User: A tyrosine on one of the target's loops lies against several binder side chains at once. The target is a bacterial GyrI-like domain-containing protein, possibly just one domain of it, and the binder is a 92-residue minibinder.

Target sequence: MDTVALKPRIVTMGEWTAVGLALDCPNYDCQGISELWQRLNAFLGRIDAPRDRYGISIPMPGGKGIHYWTAVRLMPGDAIPAGLDSIAIPSKRYAVWHFHDDPHRLPRAMGDIFSRRLLDAGLHHDPHWVALEHYPAGFLDEQGGKLHCDLMVAIS

Starting binder: RRRRFDFELADDLDDLDDLDDEEAARLARAAGLPEGMLIFLRGVRRPNGMTLREFLEFLDEEVDDEDDREDVIDDLVDVFAERWPGPSFFLR

Backbone model:
Amino acid sequence: MDTVALKPRIVTMGEWTAVGLALDCPNYDCQGISELWQRLNAFLGRIDAPRDRYGISIPMPGGKGIHYWTAVRLMPGDAIPAGLDSIAIPSKRYAVWHFHDDPHRLPRAMGDIFSRRLLDAGLHHDPHWVALEHYPAGFLDEQGGKLHCDLMVAIS
Amino acid sequence: RRRRFDFELADDLDDLDDLDDEEAARLARAAGLPEGMLIFLRGVRRPNGMTLREFLEFLDEEVDDEDDREDVIDDLVDVFAERWPGPSFFLR
Repeated sequence: MDTVALKPRIVTMGEWTAVGLALDCPNYDCQGISELWQRLNAFLGRIDAPRDRYGISIPMPGGKGIHYWTAVRLMPGDAIPAGLDSIAIPSKRYAVWHFHDDPHRLPRAMGDIFSRRLLDAGLHHDPHWVALEHYPAGFLDEQGGKLHCDLMVAIS
Repeated sequence: RRRRFDFELADDLDDLDDLDDEEAARLARAAGLPEGMLIFLRGVRRPNGMTLREFLEFLDEEVDDEDDREDVIDDLVDVFAERWPGPSFFLR
């Protein structure tokens, strides 16, 4: 079974502010992602913050890596907790594929978007691309071990 | 699947690759490589230590079979899937 659908949805997200933690990943070496997520989860608390979560990849200047963020969307009335950072994400159109599979398959699914799925859909990533992993609240299926998320890539 | 092309995880690579984005895109198109793959190519050591230009020209000149180009794409995706670990922490 495919890990992502063949045809994407097209969604526009207006400008929004992501609040969370960031990691520099030169040469796409992102071995610190798991720790970064654990740190954010500790800030938010499992019980008191049932929020959608975002993984955000933004290209470094020069194109040899990414800045990776684990974040929540800042909502009206929110204060940014001490210890977290924020970044404004510009308004973009996104091609969106749903992912529902073992988490270890997510990296390949993201690579497949850039290598095949965009081309198959007749789409091009934005020159100033952003890639999002959108995890709706309750995204972990603890009994099944599968991950539910949307994989979103800014398109031109 | 076993990788056919010997891409390697990059260490502290030299940032003196002088191929600009426009020229890289042109060379990728000529070689039949999706432009989205350039996002990853700049972060790996190419076979035989080729520069990005040398590698794209090698693909254009020496790899004209569609199945061989698909192997290049698959090998690149495999390398980046190894570097960009999945959210395994979600299971624990």

How does the binder sit?

Reply: Its second helix meets that tyrosine, target Tyr28, along with Phe114. Its fourth helix runs past target Pro107, Arg108 and Arg116, and the following loop adds hydrophobic contacts. Every structure and change in binding here comes from computation, not measurement.

User: The first mutant combines G36D and R42K in the second helix. Binder Gly36 grazes target Phe114 and His125, while Arg42 brushes the loop around Lys64. What is the expected outcome?

Reply: Probably improved binding, so both replacements enter the running best. Asp36 rests against target Phe114, Leu118, His124 and His125, hydrogen bonding to His124 and the backbone of His125. Lys42 stays peripheral, and the salt bridges to target Arg116 drop out. The new hydrogen bonds are a plausible cause, though this pair cannot separate the credit.

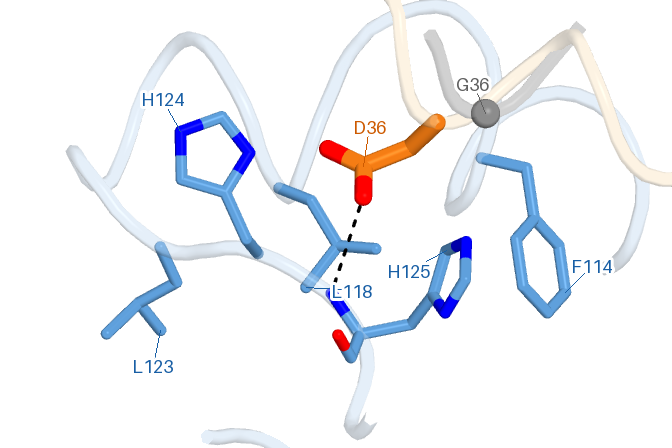
G36D near target Phe114, Leu118, His124 and His125, with the old side chain gray, the new one orange and target residues blue. Throughout, dashed lines are the polar contacts of just the one model drawn; the text goes by what most predictions agree on, which may be fewer bonds.

User: Binder Pro34, in a loop, touches target Ser115 and Leu119. If the running best acquires P34T, which way would binding move?

Reply: Sharply downward, most likely, and no reliable pose emerges. Proline's ring restricts the backbone and may help position the second helix just after it.

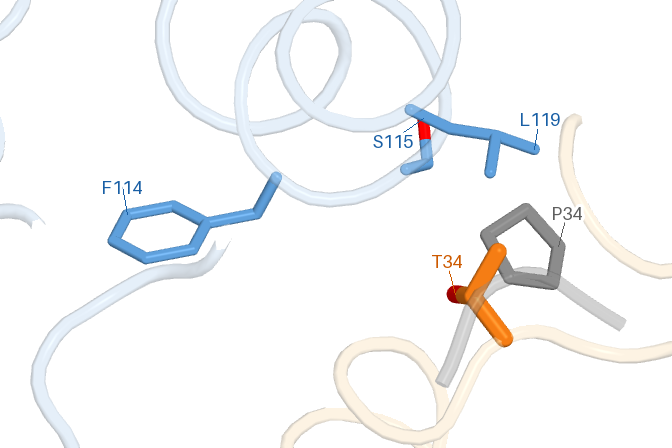
P34T beside target Phe114, Ser115 and Leu119.

User: Binder Phe40 leans on target Tyr28, and Phe90, in the final loop, on Pro103 and Leu140. Do F40H and F90Y together raise, lower or preserve binding?

Reply: They are predicted to lower it greatly, leaving the binder's placement uncertain. Both add polarity to hydrophobic contacts, and either could be responsible.

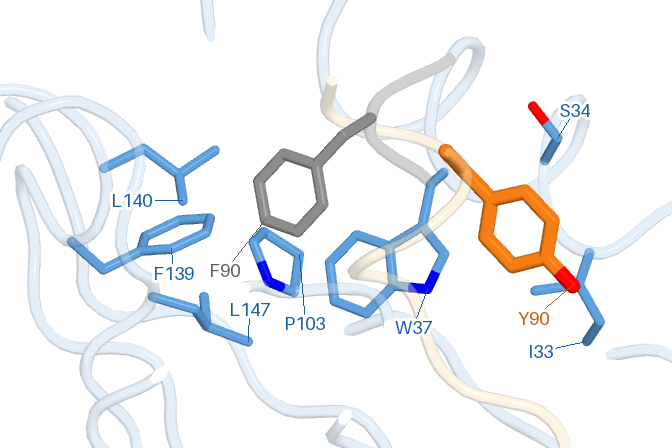
F90Y with target Trp37, Pro103, Phe139 and Leu140.

User: Binder Asp36 holds the histidine loop, and Phe89, in the final loop, contacts target Trp37, Tyr135, Phe139 and Leu147. In which direction do D36Y and F89V push binding?

Reply: Far downward in the prediction, with no trustworthy pose. Tyrosine replaces a compact carboxylate with a bulky ring, while valine offers an aromatic patch less surface. Their separate costs are unknown.

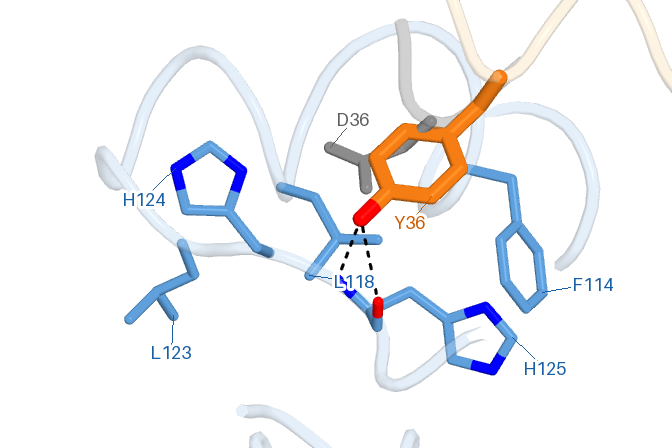
D36Y beside target Leu118, His124 and His125.

User: Binder Leu13, in an early loop, skims target Asn27 and Lys64, while Pro34 meets Ser115 and Leu119. Do L13Q and P34V bring stronger binding than the running best?

Reply: No, predicted binding weakens greatly. Neither new residue keeps a lasting target contact, the binder shifts, and Asp36 loses its hydrogen bond to target His124. Given the threonine result, I suspect the missing proline, although Gln13 may contribute.

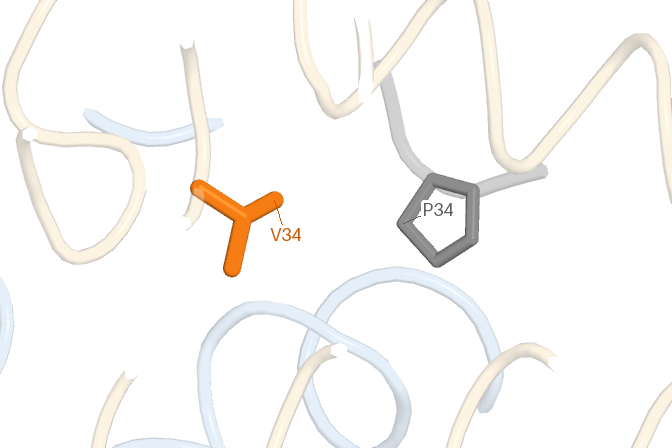
P34V, with the old binder overlaid on the new pose and no target residue near enough to draw.

User: Binder Ile39, in the second helix, touches target Phe114, His125 and Trp129, and its backbone hydrogen bonds to Tyr28. What is the expected outcome of I39F?

Reply: Probably improved binding, and this mutant becomes the running best. Phe39 keeps the hydrogen bond and nestles against target Tyr28, Phe114 and Trp129, giving up His125. A ring plausibly fills this aromatic cluster better than a branched chain. Binder Glu70 and Asp74 also regain salt bridges to target Arg116, while Asp74 releases Arg108.

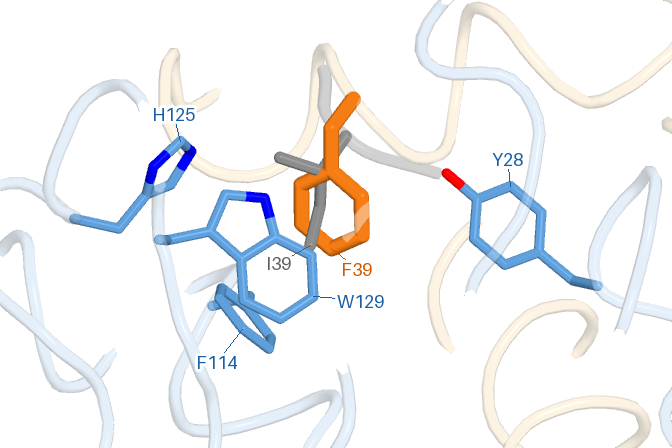
I39F among target Tyr28, Phe114, His125 and Trp129.

User: Binder Trp84, just past the fourth helix, reaches target Tyr28, Ser57, Ile66, Pro107, Met110 and Trp129. If the running best acquires W84M, where would binding go?

Reply: Steeply downward, most likely. Met84 retains only Tyr28. Although hydrophobic, its thin, flexible chain apparently cannot span the pocket that the broad indole fills.

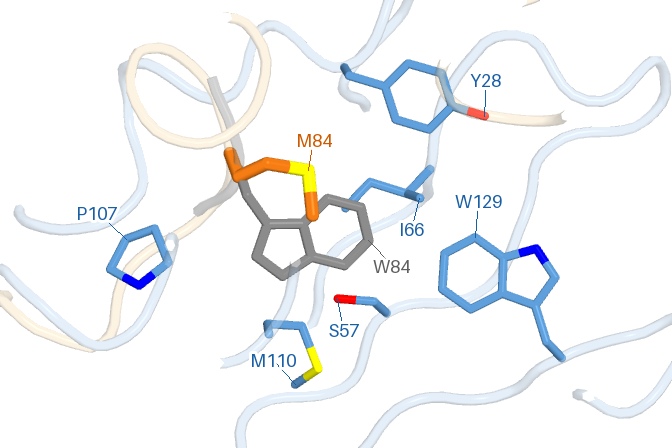
W84M with target Tyr28, Ile66, Pro107, Met110 and Trp129.

User: Binder Lys42 makes only glancing contact with target Lys64. Does K42D raise, lower or preserve binding?

Reply: It lowers predicted binding substantially. The binder moves, bringing Asp42 against target His125 and breaking Asp36's hydrogen bond to His124. The old contact hardly explains this. Perhaps the positive charge helps stabilize this very acidic binder's own fold.

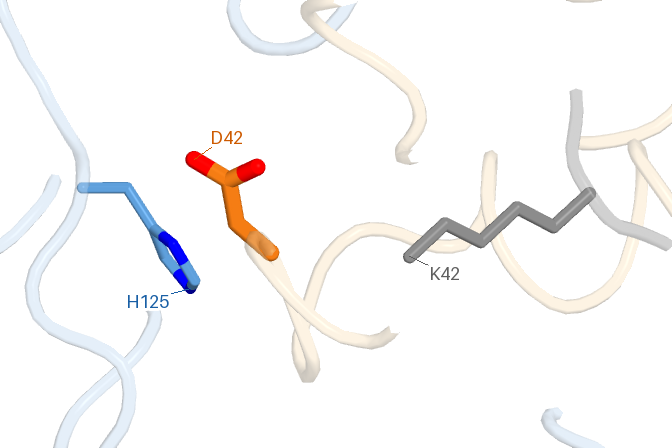
K42D near target His125, with the old binder overlaid on the new pose.

User: Binder Leu19, in a loop, has no lasting target contact, and Gly43, in the second helix, grazes target Asn27 and Tyr28. In which direction do L19F and G43R push binding?

Reply: Far downward, according to the prediction, and no dependable pose results. Arginine may not fit where glycine lets the helix approach Tyr28, but Phe19 could also disturb the binder's fold.

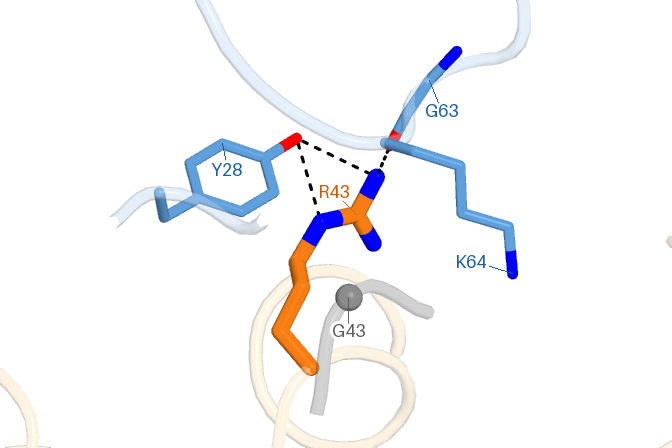
G43R near target Tyr28, Gly63 and Lys64.

User: Binder Ala10, in a loop, just brushes target Asn27. Does A10N bring stronger binding?

Reply: No, predicted binding roughly matches the running best, which stays as it is. Asn10 brushes the same residue, suggesting an edge position where a polar group makes little difference.

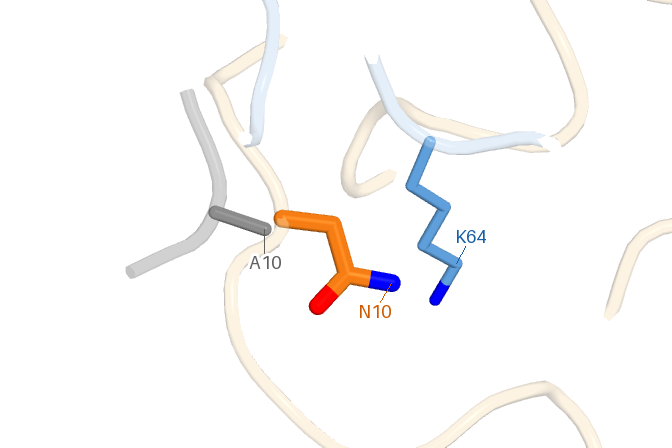
A10N near target Lys64.

User: Binder Phe90 now only skims target Pro103 and Leu140. What is the expected outcome of F90W?

Reply: Probably unchanged binding, so it is not carried forward. Trp90 settles against target Pro103, Tyr135, Leu140 and Leu147. There seems to be room for a larger ring, but the extra contact brings no evident benefit.

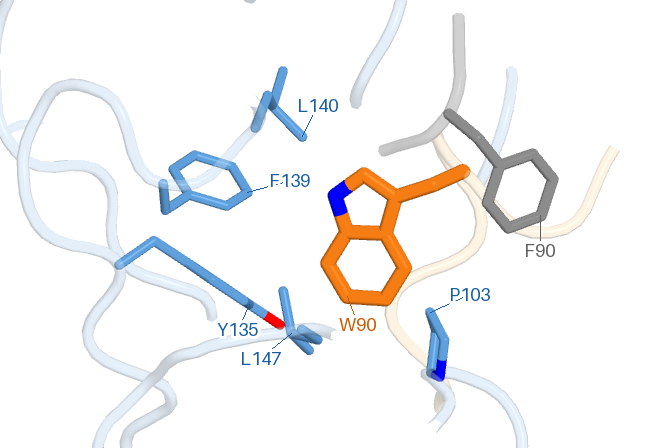
F90W with target Pro103, Tyr135, Leu140 and Leu147.

User: Binder Phe80, in the fourth helix, lies on target Met110, Gly111 and Phe114. If the running best acquires F80W, which way would binding move?

Reply: Well downward, most likely. Trp80 only grazes target Pro107 and Gly111, and binder Met37 loses its contact with Phe114. The shallow surface over Gly111 seems to fit a phenyl ring but not the larger indole.

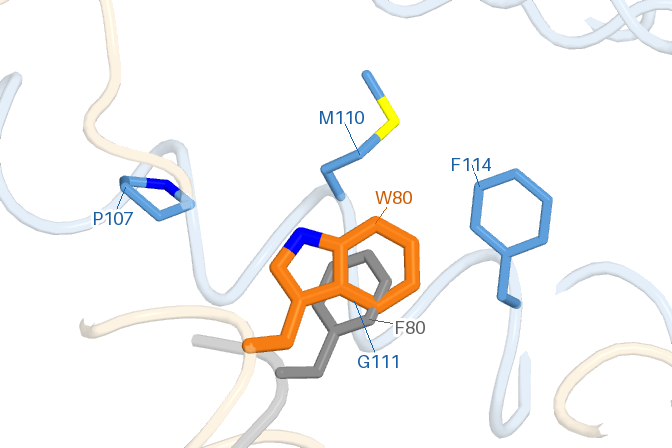
F80W beside target Pro107, Met110, Gly111 and Phe114.

User: Next door, binder Ala81 touches target Pro107 and Arg108. Does A81L raise, lower or preserve binding?

Reply: It is predicted to lower it considerably. Leu81 touches the same residues, but binder Phe39 loses both its hydrogen bond to target Tyr28 and its contact with Phe114. Extra bulk between closely apposed helices probably unsettles the neighboring fit.

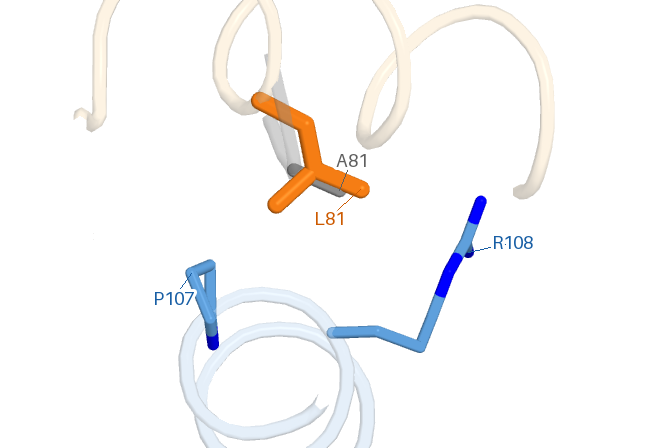
A81L against target Pro107 and Arg108.

User: Binder Gly43 lies just within reach of target Asn27 and Tyr28, while Arg46, in the following loop, makes no persistent target contact. In which direction do G43R and R46L push binding?

Reply: Strongly downward in the prediction, without a credible pose. Arg43 is common to this mutant and the one with L19F, so crowding there is a reasonable suspicion, though it is never tested alone.

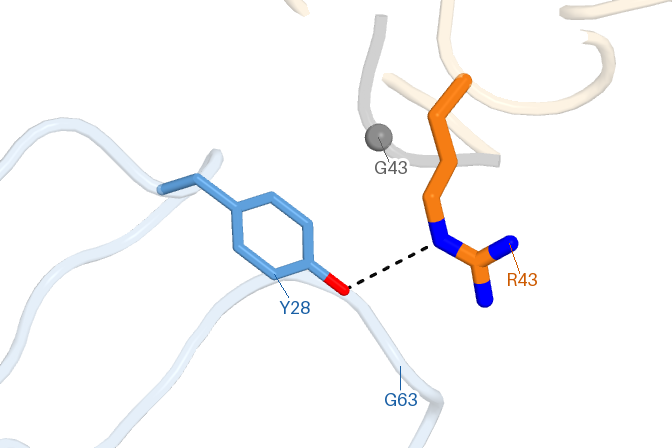
G43R beside target Tyr28 and Gly63.

User: Back to binder Lys42 and its faint contact with target Lys64. Does K42M bring stronger binding?

Reply: No, modelled binding weakens greatly. Met42 meets target Tyr28 in a shifted pose, and Asp36 again loses its hydrogen bond to His124. Methionine is about as long as lysine but neutral. Together with the aspartate result, that suggests the positive charge matters, though the contacts do not show why.

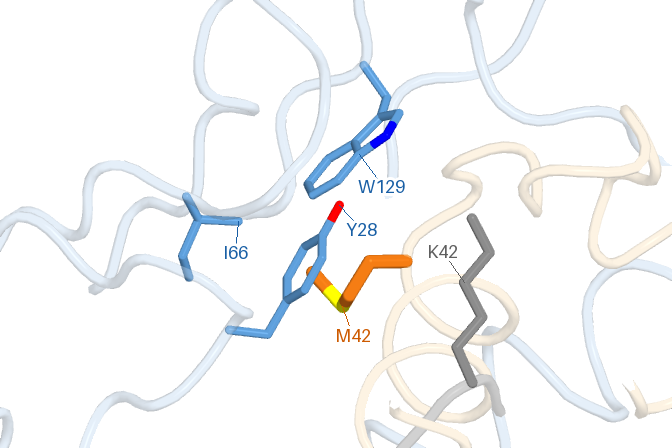
K42M near target Tyr28, Ile66 and Trp129, with the old binder overlaid on the new pose.

User: Binder Asp36 touches target Leu118 and hydrogen bonds to His124 and the His125 backbone. What is the expected outcome of D36G?

Reply: Probably much diminished binding. Gly36 merely skims target Phe114 and His125, and both hydrogen bonds vanish. This reversal isolates Asp36's contribution to the running best, and suggests its carboxylate anchors the second helix to the histidine loop.

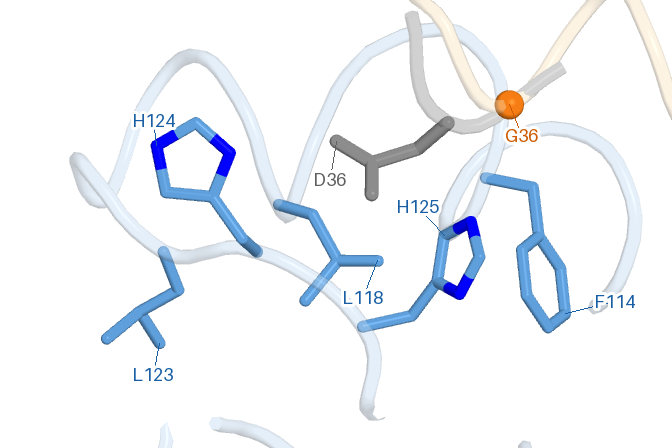
D36G beside target Phe114, Leu118, His124 and His125.

User: Binder Leu13 now rests on target Lys64, and Ala81 on Pro107 and Arg108. If the running best acquires L13Y and A81S, where would binding go?

Reply: Probably nowhere; it stays about flat, and neither replacement is kept. Tyr13 makes a backbone hydrogen bond to Lys64, while Ser81 preserves alanine's contacts. Beside the leucine result, this suggests that size matters more than polarity at position 81, although the paired effects could offset each other.

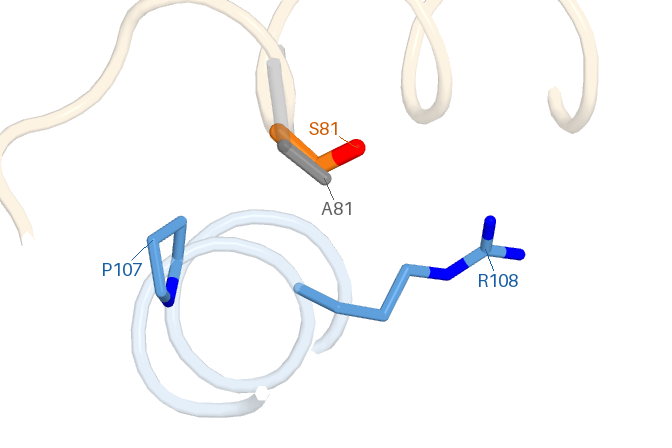
A81S against target Pro107 and Arg108.

User: Starting again from binder Leu13 against target Lys64, does L13P raise, lower or preserve binding?

Reply: It is predicted to roughly preserve it, and the running best stands. Pro13 touches target Asn27 instead. This loop appears to tolerate quite different side chains.

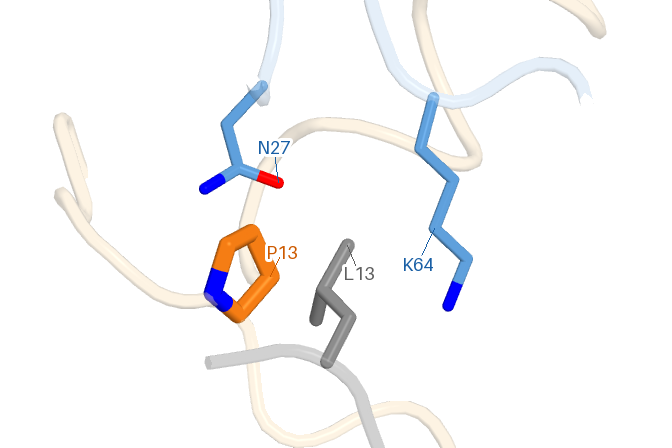
L13P with target Asn27 and Lys64.

User: Which design is best overall?

Reply: The one carrying G36D, I39F and R42K. It is predicted to bind far better than the starting binder, with a confidently modelled interface.

Final binder: RRRRFDFELADDLDDLDDLDDEEAARLARAAGLPEDMLFFLKGVRRPNGMTLREFLEFLDEEVDDEDDREDVIDDLVDVFAERWPGPSFFLR

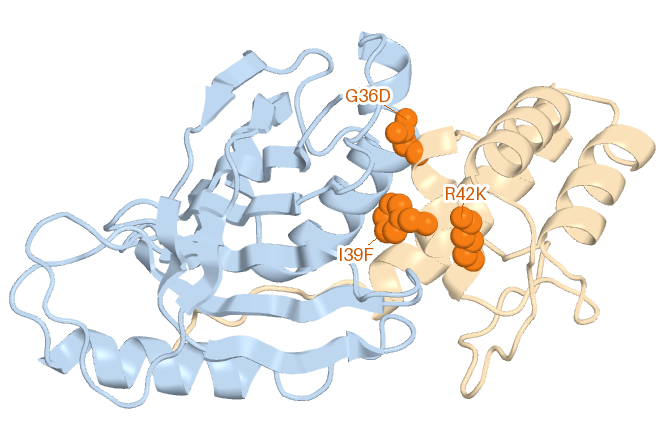
The final complex, with the target pale blue, the binder pale orange and side chains that differ from the start as orange spheres.

User: What does this target want from a binder?

Reply: The predictions favor aromatic side chains sized to their sites: binder Phe39 among target Tyr28, Phe114 and Trp129, Phe80 over Gly111, and Trp84 in the pocket lined by Ile66 and Met110. They also favor aspartate at binder position 36 to hydrogen bond with the histidine loop, proline at 34, a small residue at 81 and a positive charge at 42.

Binder Phe40, Gly43 and Phe89 are prudent to keep, though the evidence comes only from paired replacements. Binder Glu70, Asp74 and Asp78 complement target Arg108 and Arg116, but are never varied. Positions 10 and 13 look permissive, and 90 accepts tryptophan without gain.

The predictions argue against adding bulk at 80 or 81, slimming Trp84, or giving up Pro34, the carboxylate at 36 or the positive charge at 42.